# Designing a minibinder against an FkbM family methyltransferase

The target, an FkbM family methyltransferase from Methanomicrobiales, possibly a single domain of it: MSRSTASSSPHLRHNASFITTRDGIRFSIISTPFRQITEIPEYWMEDIREDDHILDIGANIGAFCIRAAKKSSHVSAVEPFTTDILNTNITLNGVDIKVFCGALGDGFPTYIEWDGISSRVSTYRLSDLIQRAGGCDFLKCDCEGAEWKIRPVDLEGIRRIEMELHQPPIGGPINTELLQYISEKYAFSLDRVPVHGPLGLFGILHAWQP

The starting binder, 74 residues long: GGPTPEEQQEMLDALEAAIKKLVDKEKKKKYFKFLREMYRKLKKGELNPKHFIQLIINLYKVKEIVKKEAEAAQ

This is the structural model for those sequences.
């Protein structure tokens, strides 16, 4: 019985080791701490059009934006913390995505706790991010509560919204004017994620213009 | 998908509790009228996502009013 395998030469450059999702998306092995978000069953993206400008706010390791980039060539991603991992994953999948280091907010730097560390992060209004992206037809926003900084005027011209809505203390105060605007201007569905607490946060808002 | 009847009921109960804390009688009457209509829709299985978003909006509007009333009383 053979006990040996062919050994790799020790001078070989390390190649990106990766996992592959059921739908064929590659994620670097360094993405392992974030493995719970490599699948995206909750975001609706079947209606992405080839010419859509897609803005992925809170892109993390790229689970949404990489899939979007297989459907459209106009994808931008915004992420403050994991851009090195994100860029590695973009390369692994052979897609082209504009990556912006920062977060959604009111335009002033703020401190955001991530992985137990409080870090000073540049923030941008949604209108500024859209301008830097060259437009937005399809907005994905998973911003850990910063979504409440979006103003109704920032949504003008956006056809599609996929937004995770966070309740205090994660985010807030709840922007009732934003919710009112969306409820009047869009057809929508709201999927509750099982989130337990004193009045759980709603899960994902799926909004579209007829 | 959308909110279950149990989640809808929980939102209605939260709104009711918030309305009960209101001091302003006209606002209290207004929000109880809305709440009563939403209970009727839940009972008939007619509470849709638009109604549910309005429940959220009104809950947080009422919470803000109650907060401001409490601050003014200090």
């Amino acid at each position: 019985m053979s006990r040996s395998t062919a050994s790799s030469s020790p001078h070989l450059r390390h190649n990106a080791s990766f996992i592959t999702t059921r739908d064929g998306i590659r994620f670097s092995i360094i993405s392992t701490p974030f493995r719970q978000i490599t699948e995206i069953p909750e975001y609706w993206m079947e209606d992405i059009r080839e010419d859509d400008h897609i803005l992925d706010i809170g892109a993390n390791i790229g689970a949404f934006c990489i899939r979007a980039a297989k459907k459209s060539s106009h994808v931008s991603a915004v992420e403050p913390f994991t851009t090195d991992i994100l860029n590695t994953n973009i390369t692994l999948n052979g897609v082209d995505i504009k990556v912006f280091c920062g977060a959604l907010g009111d335009g002033f730097p703020t401190y955001i706790e991530w992985d137990g560390i409080s870090s000073r992060v540049s923030t941008y209004r949604l209108s500024d991010l859209i301008q830097r992206a060259g437009g937005c037809d399809f907005l994905k926003c998973d911003c850990e509560g910063a979504e409440w900084k979006i103003r109704p005027v920032d949504l003008e011209g956006i056809r599609r919204i996929e937004m995770e809505l966070h309740q205090p203390p994660i985010g807030g105060p709840i922007n009732t004017e934003l919710l009112q605007y969306i409820s009047e201007k869009y057809a929508f569905s709201l999927d509750r994620v099982p989130v337990h607490g004193p009045l759980g946060l709603f899960g994902i808002l799926h909004a579209w213009q007829p | 998908g959308g909110p279950t009847p149990e989640e809808q009921q929980e939102m209605l109960d939260a709104l009711e509790a918030a309305i009960k804390k209101l001091v302003d009688k006209e606002k209290k009457k207004k929000y109880f009228k809305f709440l009563r209509e939403m209970y009727r829709k839940l009972k008939k299985g007619e509470l849709n996502p638009k109604h549910f978003i309005q429940l959220i909006i009104n809950l947080y509007k009422v919470k803000e009013i109650v907060k401001k009333e409490a601050e003014a009383a200090q």

The binder's helix 3 lies across a target surface that includes Ile174 in a loop, Thr176, Leu179 and Gln180 in a helix, and Phe188 and Leu190 in a strand. Further along that strand, the target's Arg192 meets the binder's amino terminus and helix 1. All structures and changes in binding described here are computed, with none measured. Each design is made from the running best and compared with it.

## Helix 3 and the amino-terminal loop

With I57F, predicted affinity falls sharply. The binder's Ile57, in helix 3, rests against Thr176, Leu179 and Gln180 of the target, whereas phenylalanine leaves the complex without a reliable modelled arrangement. A compact, branched side chain probably fits this helical surface in a way the larger ring cannot.

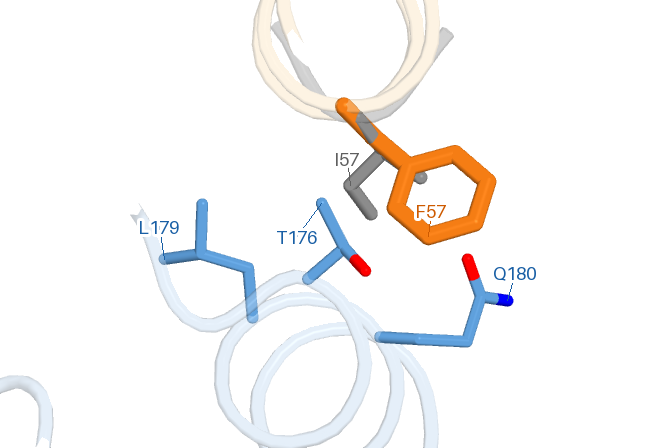
I57F beside the target's Thr176, Leu179 and Gln180, with the old side chain gray, the new one orange and target residues blue. Throughout, dashed lines are the polar contacts of just the one model drawn; some don't hold up in repeat predictions, and the text doesn't count them.

Y60H is disfavored by the calculation. Tyr60, further along the binder's helix 3, hydrogen-bonds to the target's Gln167 and lies against Ile174. Histidine keeps the Ile174 contact, bonds to that residue's backbone and reaches Thr176, but the Gln167 bond disappears and the binder's Lys61 leaves Thr176. The shorter ring's new contacts apparently do not repay these losses.

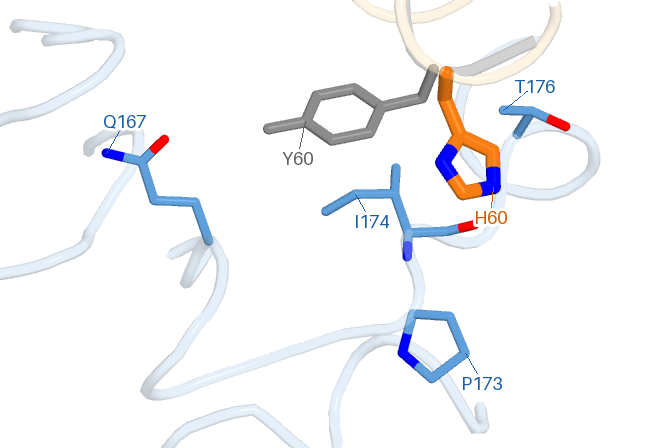
Y60H with the target's Gln167, Pro173, Ile174 and Thr176.

G2S leaves predicted affinity about the same. In the binder's amino-terminal loop, glycine and serine alike only graze the target's Leu190 and Asp191, and the added hydroxyl finds no steady partner.

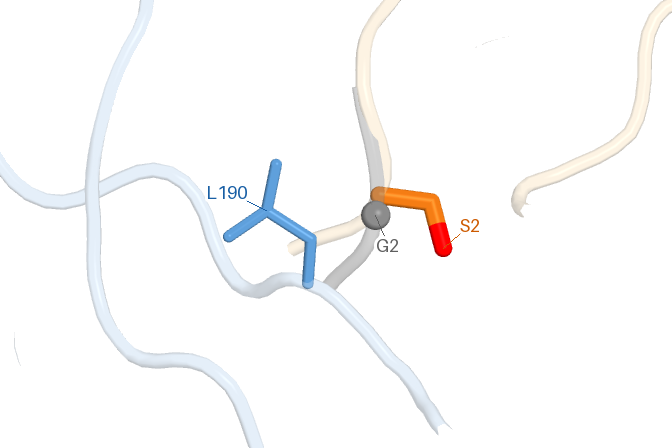
G2S near the target's Leu190.

Predicted affinity decreases steeply with Y60L. Leucine has neither the ring that tyrosine sets against the target's Ile174 nor the hydroxyl that reaches Gln167, and the binder can no longer be placed with confidence. Hydrophobic character alone seems insufficient here.

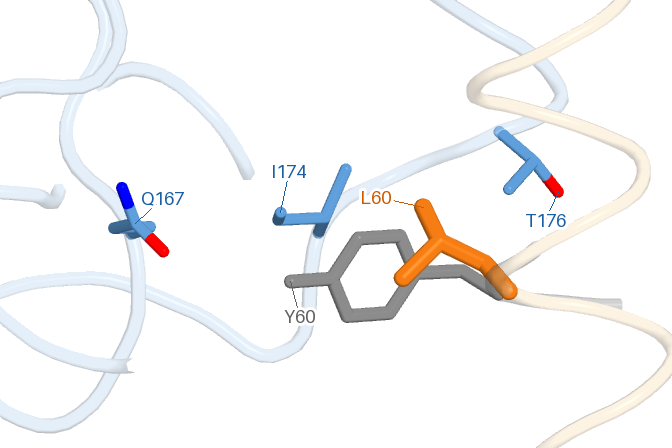
Y60L with the target's Gln167, Ile174 and Thr176.

## Helix 1 and the middle of helix 3

The calculation is essentially indifferent to E7A+I56V. Glu7, in the binder's helix 1, lies along the target's Arg192 and forms a salt bridge with it, while alanine gives this up and merely brushes Val193. In helix 3, Val56 meets the target's Phe202 as Ile56 does. The salt bridge may add little in this form, unless the second replacement masks its loss.

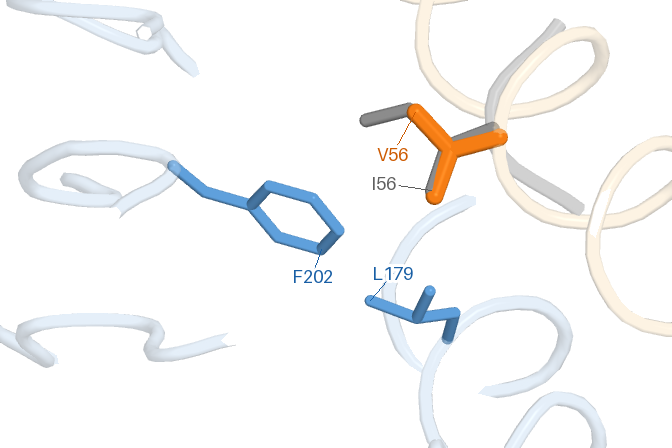
I56V, one replacement of the pair, with the target's Leu179 and Phe202.

I56V alone also leaves predicted affinity steady. Valine, a carbon smaller than isoleucine, still reaches the target's Phe202. This suggests that it hides no major penalty from losing Glu7 in the previous design.

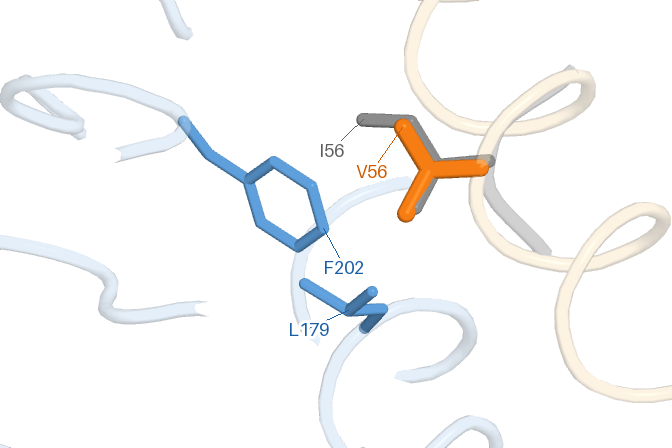
I56V on its own, with the target's Leu179 and Phe202.

L59F makes no appreciable difference to predicted affinity. Although position 59 belongs to the binder's helix 3, neither residue holds a lasting contact with the target, so the extra aromatic surface goes unused.

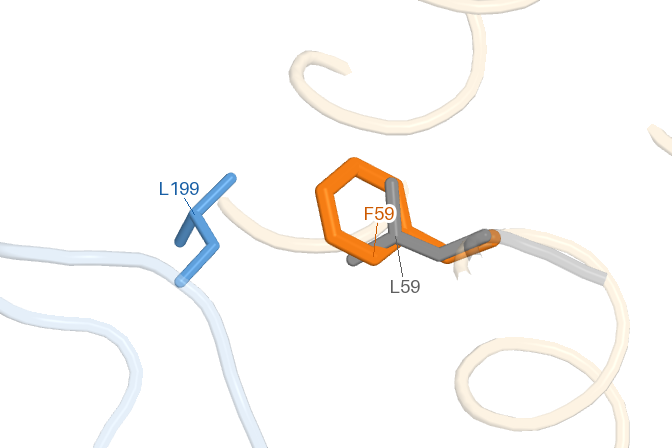
L59F near the target's Leu199.

E7L+I57L is strongly disfavored by the calculation. It removes the charge that pairs with the target's Arg192 and shifts the branch point of the side chain facing Thr176, Leu179 and Gln180. No dependable binding geometry emerges. The earlier designs make position 57 the likelier cause, but neither replacement is tested alone.

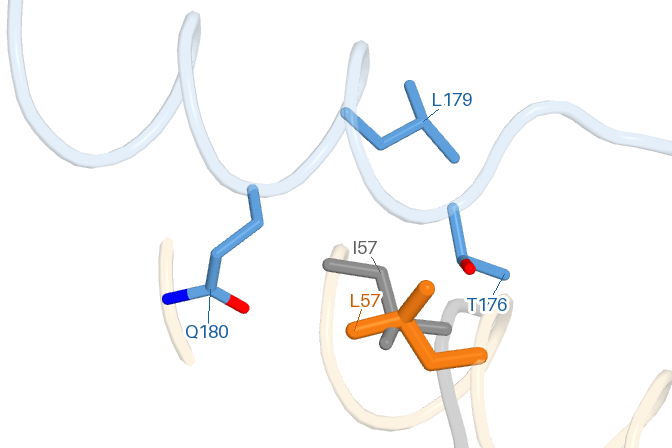
I57L, one replacement of the pair, with the target's Thr176, Leu179 and Gln180.

## Helix 3 between Phe188 and Ile174 of the target

Predicted affinity falls with I53F. The binder's Ile53 sits against the target's Phe188, and phenylalanine extends that contact to Leu179, Ser183 and Leu205. The wider contact does not explain the decline, though a bulky, rigid ring may fit awkwardly between the target's helix and strands.

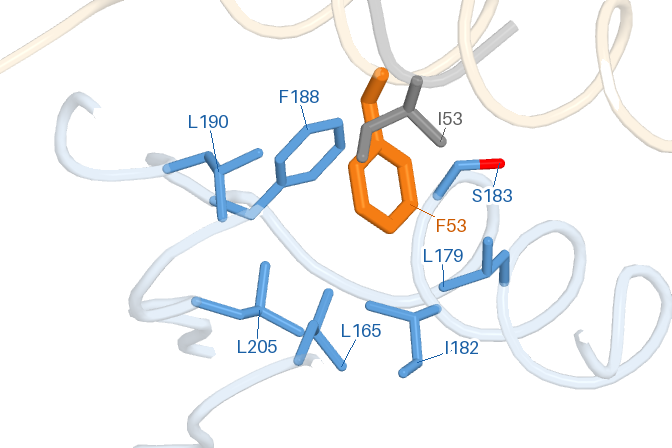
I53F among target residues including Leu179, Ser183, Phe188 and Leu205.

Y60I lowers predicted affinity. Isoleucine touches the target's Ile174, Thr176 and Leu199 but cannot hydrogen-bond to Gln167. Elsewhere, the binder's Ile53 gains contact with the target's Ser183, and Lys61 again loses Thr176. Histidine, leucine and isoleucine all fall short, which suggests that this position suits tyrosine's combination of length, ring and polar tip.

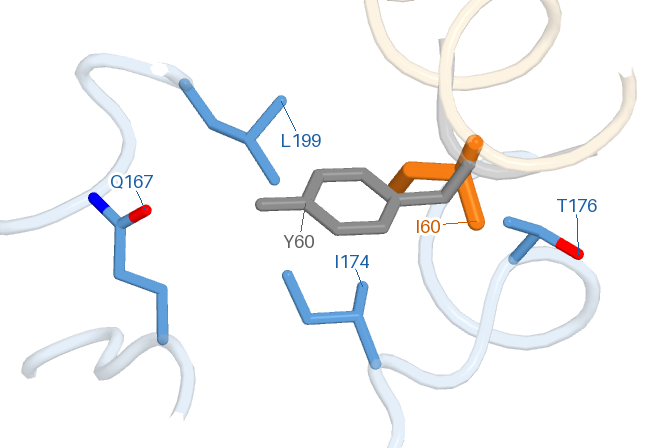
Y60I with the target's Gln167, Ile174, Thr176 and Leu199.

With Q54I, predicted affinity hardly moves. The hydrogen bond from the binder's Gln54 to the target's Gln180 is lost, and isoleucine makes no stable contact in its place. Meanwhile the binder's Phe52 gains contact with the target's Arg192, and Ile56 with Leu179. These gains may offset the loss, or the bond may be worth little because water can satisfy the same groups.

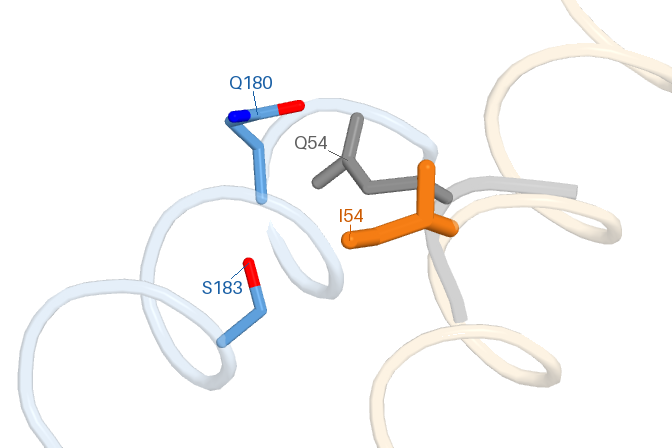
Q54I with the target's Gln180 and Ser183.

## Along the target strand from Phe188 to Arg192

E7D increases predicted affinity. Aspartate keeps both the side-chain contact and the salt bridge that glutamate makes with the target's Arg192, so the contacts alone do not account for the gain. Since alanine is tolerated here, the benefit may depend on how the charge is presented, with the shorter acid giving up less freedom on pairing. This design becomes the running best.

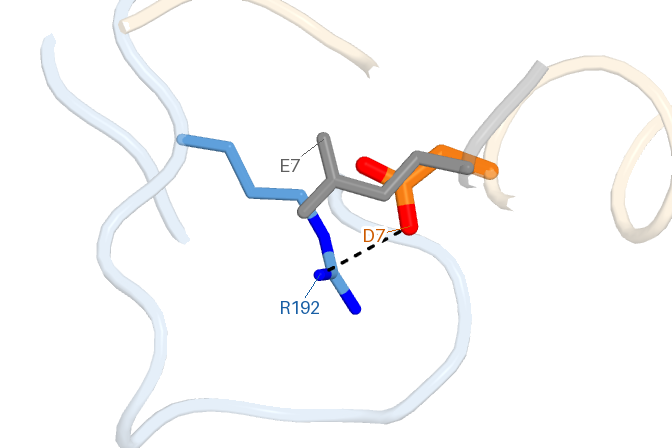
E7D beside the target's Arg192.

K50Y+F52V yields no clear change in predicted affinity. Near the start of the binder's helix 3, Tyr50 retains lysine's contact with the target's Phe188 and adds Ser183, while Val52 scarcely reaches the Leu190 that phenylalanine rests on. A gain and a loss could be cancelling, or both replacements could be neutral. Neither is carried forward.

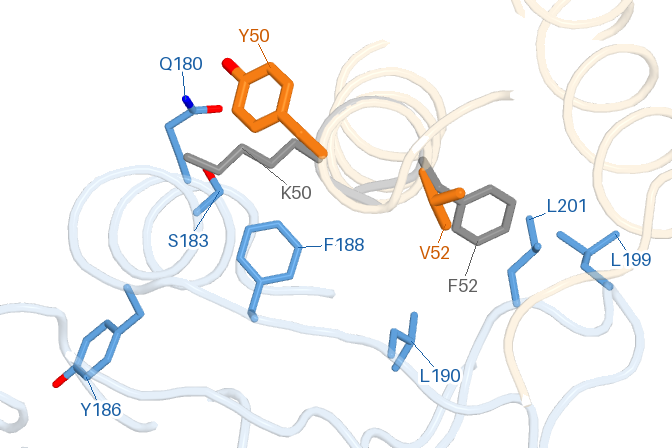
K50Y+F52V with target residues including Ser183, Phe188 and Leu190.

G2P is favored by the calculation. Glycine in the running best skims the target's Leu190, Asp191 and Arg192, and proline only skims Leu190 and Asp191, so new contact is not the explanation. Proline restricts the backbone far more than glycine or serine, and may hold the neighboring Gly1 ready for its backbone hydrogen bond to the target's Arg192. The running best now carries E7D+G2P.

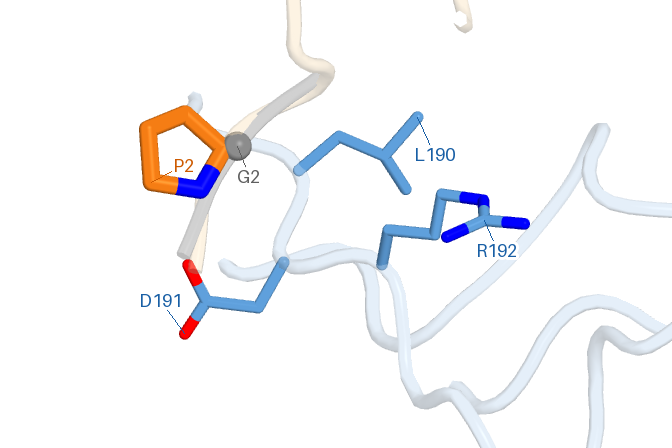
G2P with the target's Leu190, Asp191 and Arg192.

## The patch around the target's Phe188

Predicted affinity rises with P49L+I53M. Both of the original helix 3 residues touch the target's Phe188 and both new ones keep that contact, with Leu49 also reaching Ser189 and Met53 also reaching Leu179. The binder's Tyr60 loses a contact with the target's Pro168. Flexible methionine may settle where phenylalanine fits poorly, and leucine may cover the strand better than proline, but their contributions cannot be separated. Both join the running best.

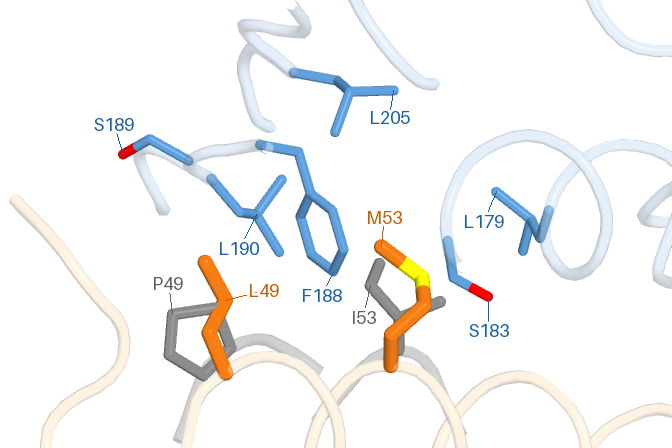
P49L+I53M with target residues including Leu179, Phe188 and Ser189.

M53E brings a large decrease in predicted affinity. The binder's Met53 lies against the target's Leu179 and Phe188, whereas glutamate gives no trustworthy model of the complex. Its length is similar, but burying a carboxylate among these nonpolar side chains would probably strip away its water without supplying a compensating partner.

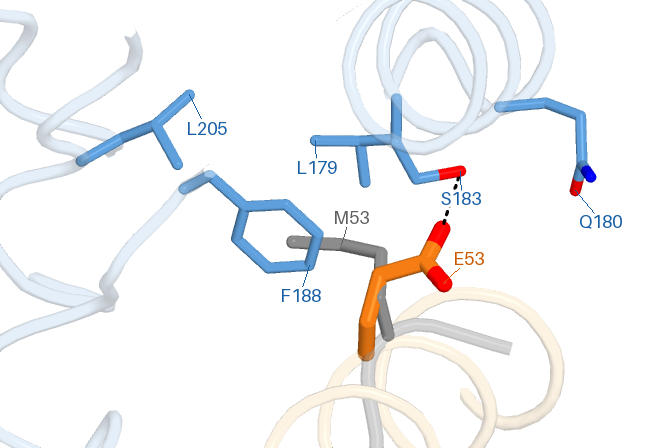
M53E with the target's Leu179, Gln180, Ser183, Phe188 and Leu205.

With L49F, predicted affinity falls a long way. Phenylalanine preserves leucine's contacts with the target's Phe188 and Ser189 and adds Leu190, so nothing in the contacts explains the drop. As at binder position 53, a ring may touch more of the target while fitting it less comfortably.

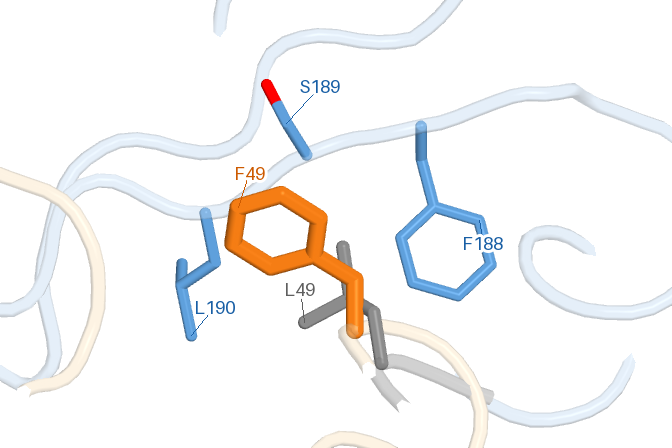
L49F with the target's Phe188, Ser189 and Leu190.

## What this target wants from a binder

The best design overall carries G2P+E7D+P49L+I53M. Its predicted affinity is far higher than that of the starting binder, and its interface is modelled with confidence.

Its sequence: GPPTPEDQQEMLDALEAAIKKLVDKEKKKKYFKFLREMYRKLKKGELNLKHFMQLIINLYKVKEIVKKEAEAAQ

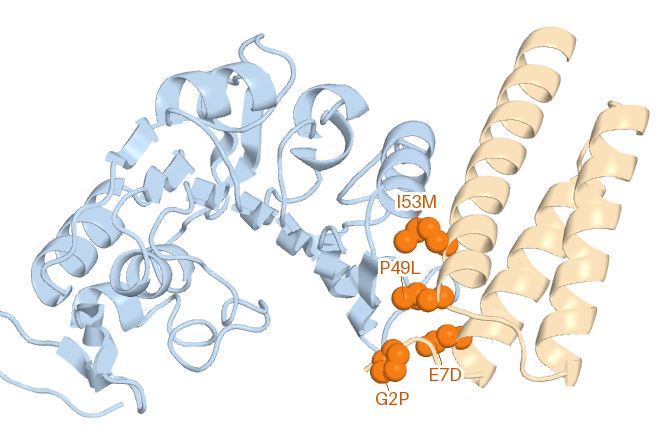
The final complex, with the target pale blue, the binder pale orange and the side chains that differ from the start shown as orange spheres.

The predictions favor a closely fitted, largely nonpolar face on the binder's helix 3. Ile57 suits the target's Thr176, Leu179 and Gln180, while Leu49 and Met53, favored as a pair, cover Phe188 and reach Ser189 and Leu179. Tyrosine is the preferred residue at binder position 60. In the final model it lies against the target's Ile174 and Leu201 without the earlier bond to Gln167, so that bond may not be the whole reason for the preference.

At the target's Arg192, the calculation favors a short acid at binder position 7 and proline at position 2, beside the backbone hydrogen bond from Gly1. The binder's Pro3 and Phe52 also touch this arginine in the final model. Binder positions 50, 52, 54, 56 and 59 appear more forgiving, although the first two are only tested together.

The predictions argue against phenylalanine at binder positions 49, 53 and 57, a negative charge at 53, and smaller substitutes for Tyr60. Leucine at 57 is suspect as well, though only tested in a pair. On this surface, they favor side chains of matching shape and polarity over those that simply touch more of the target.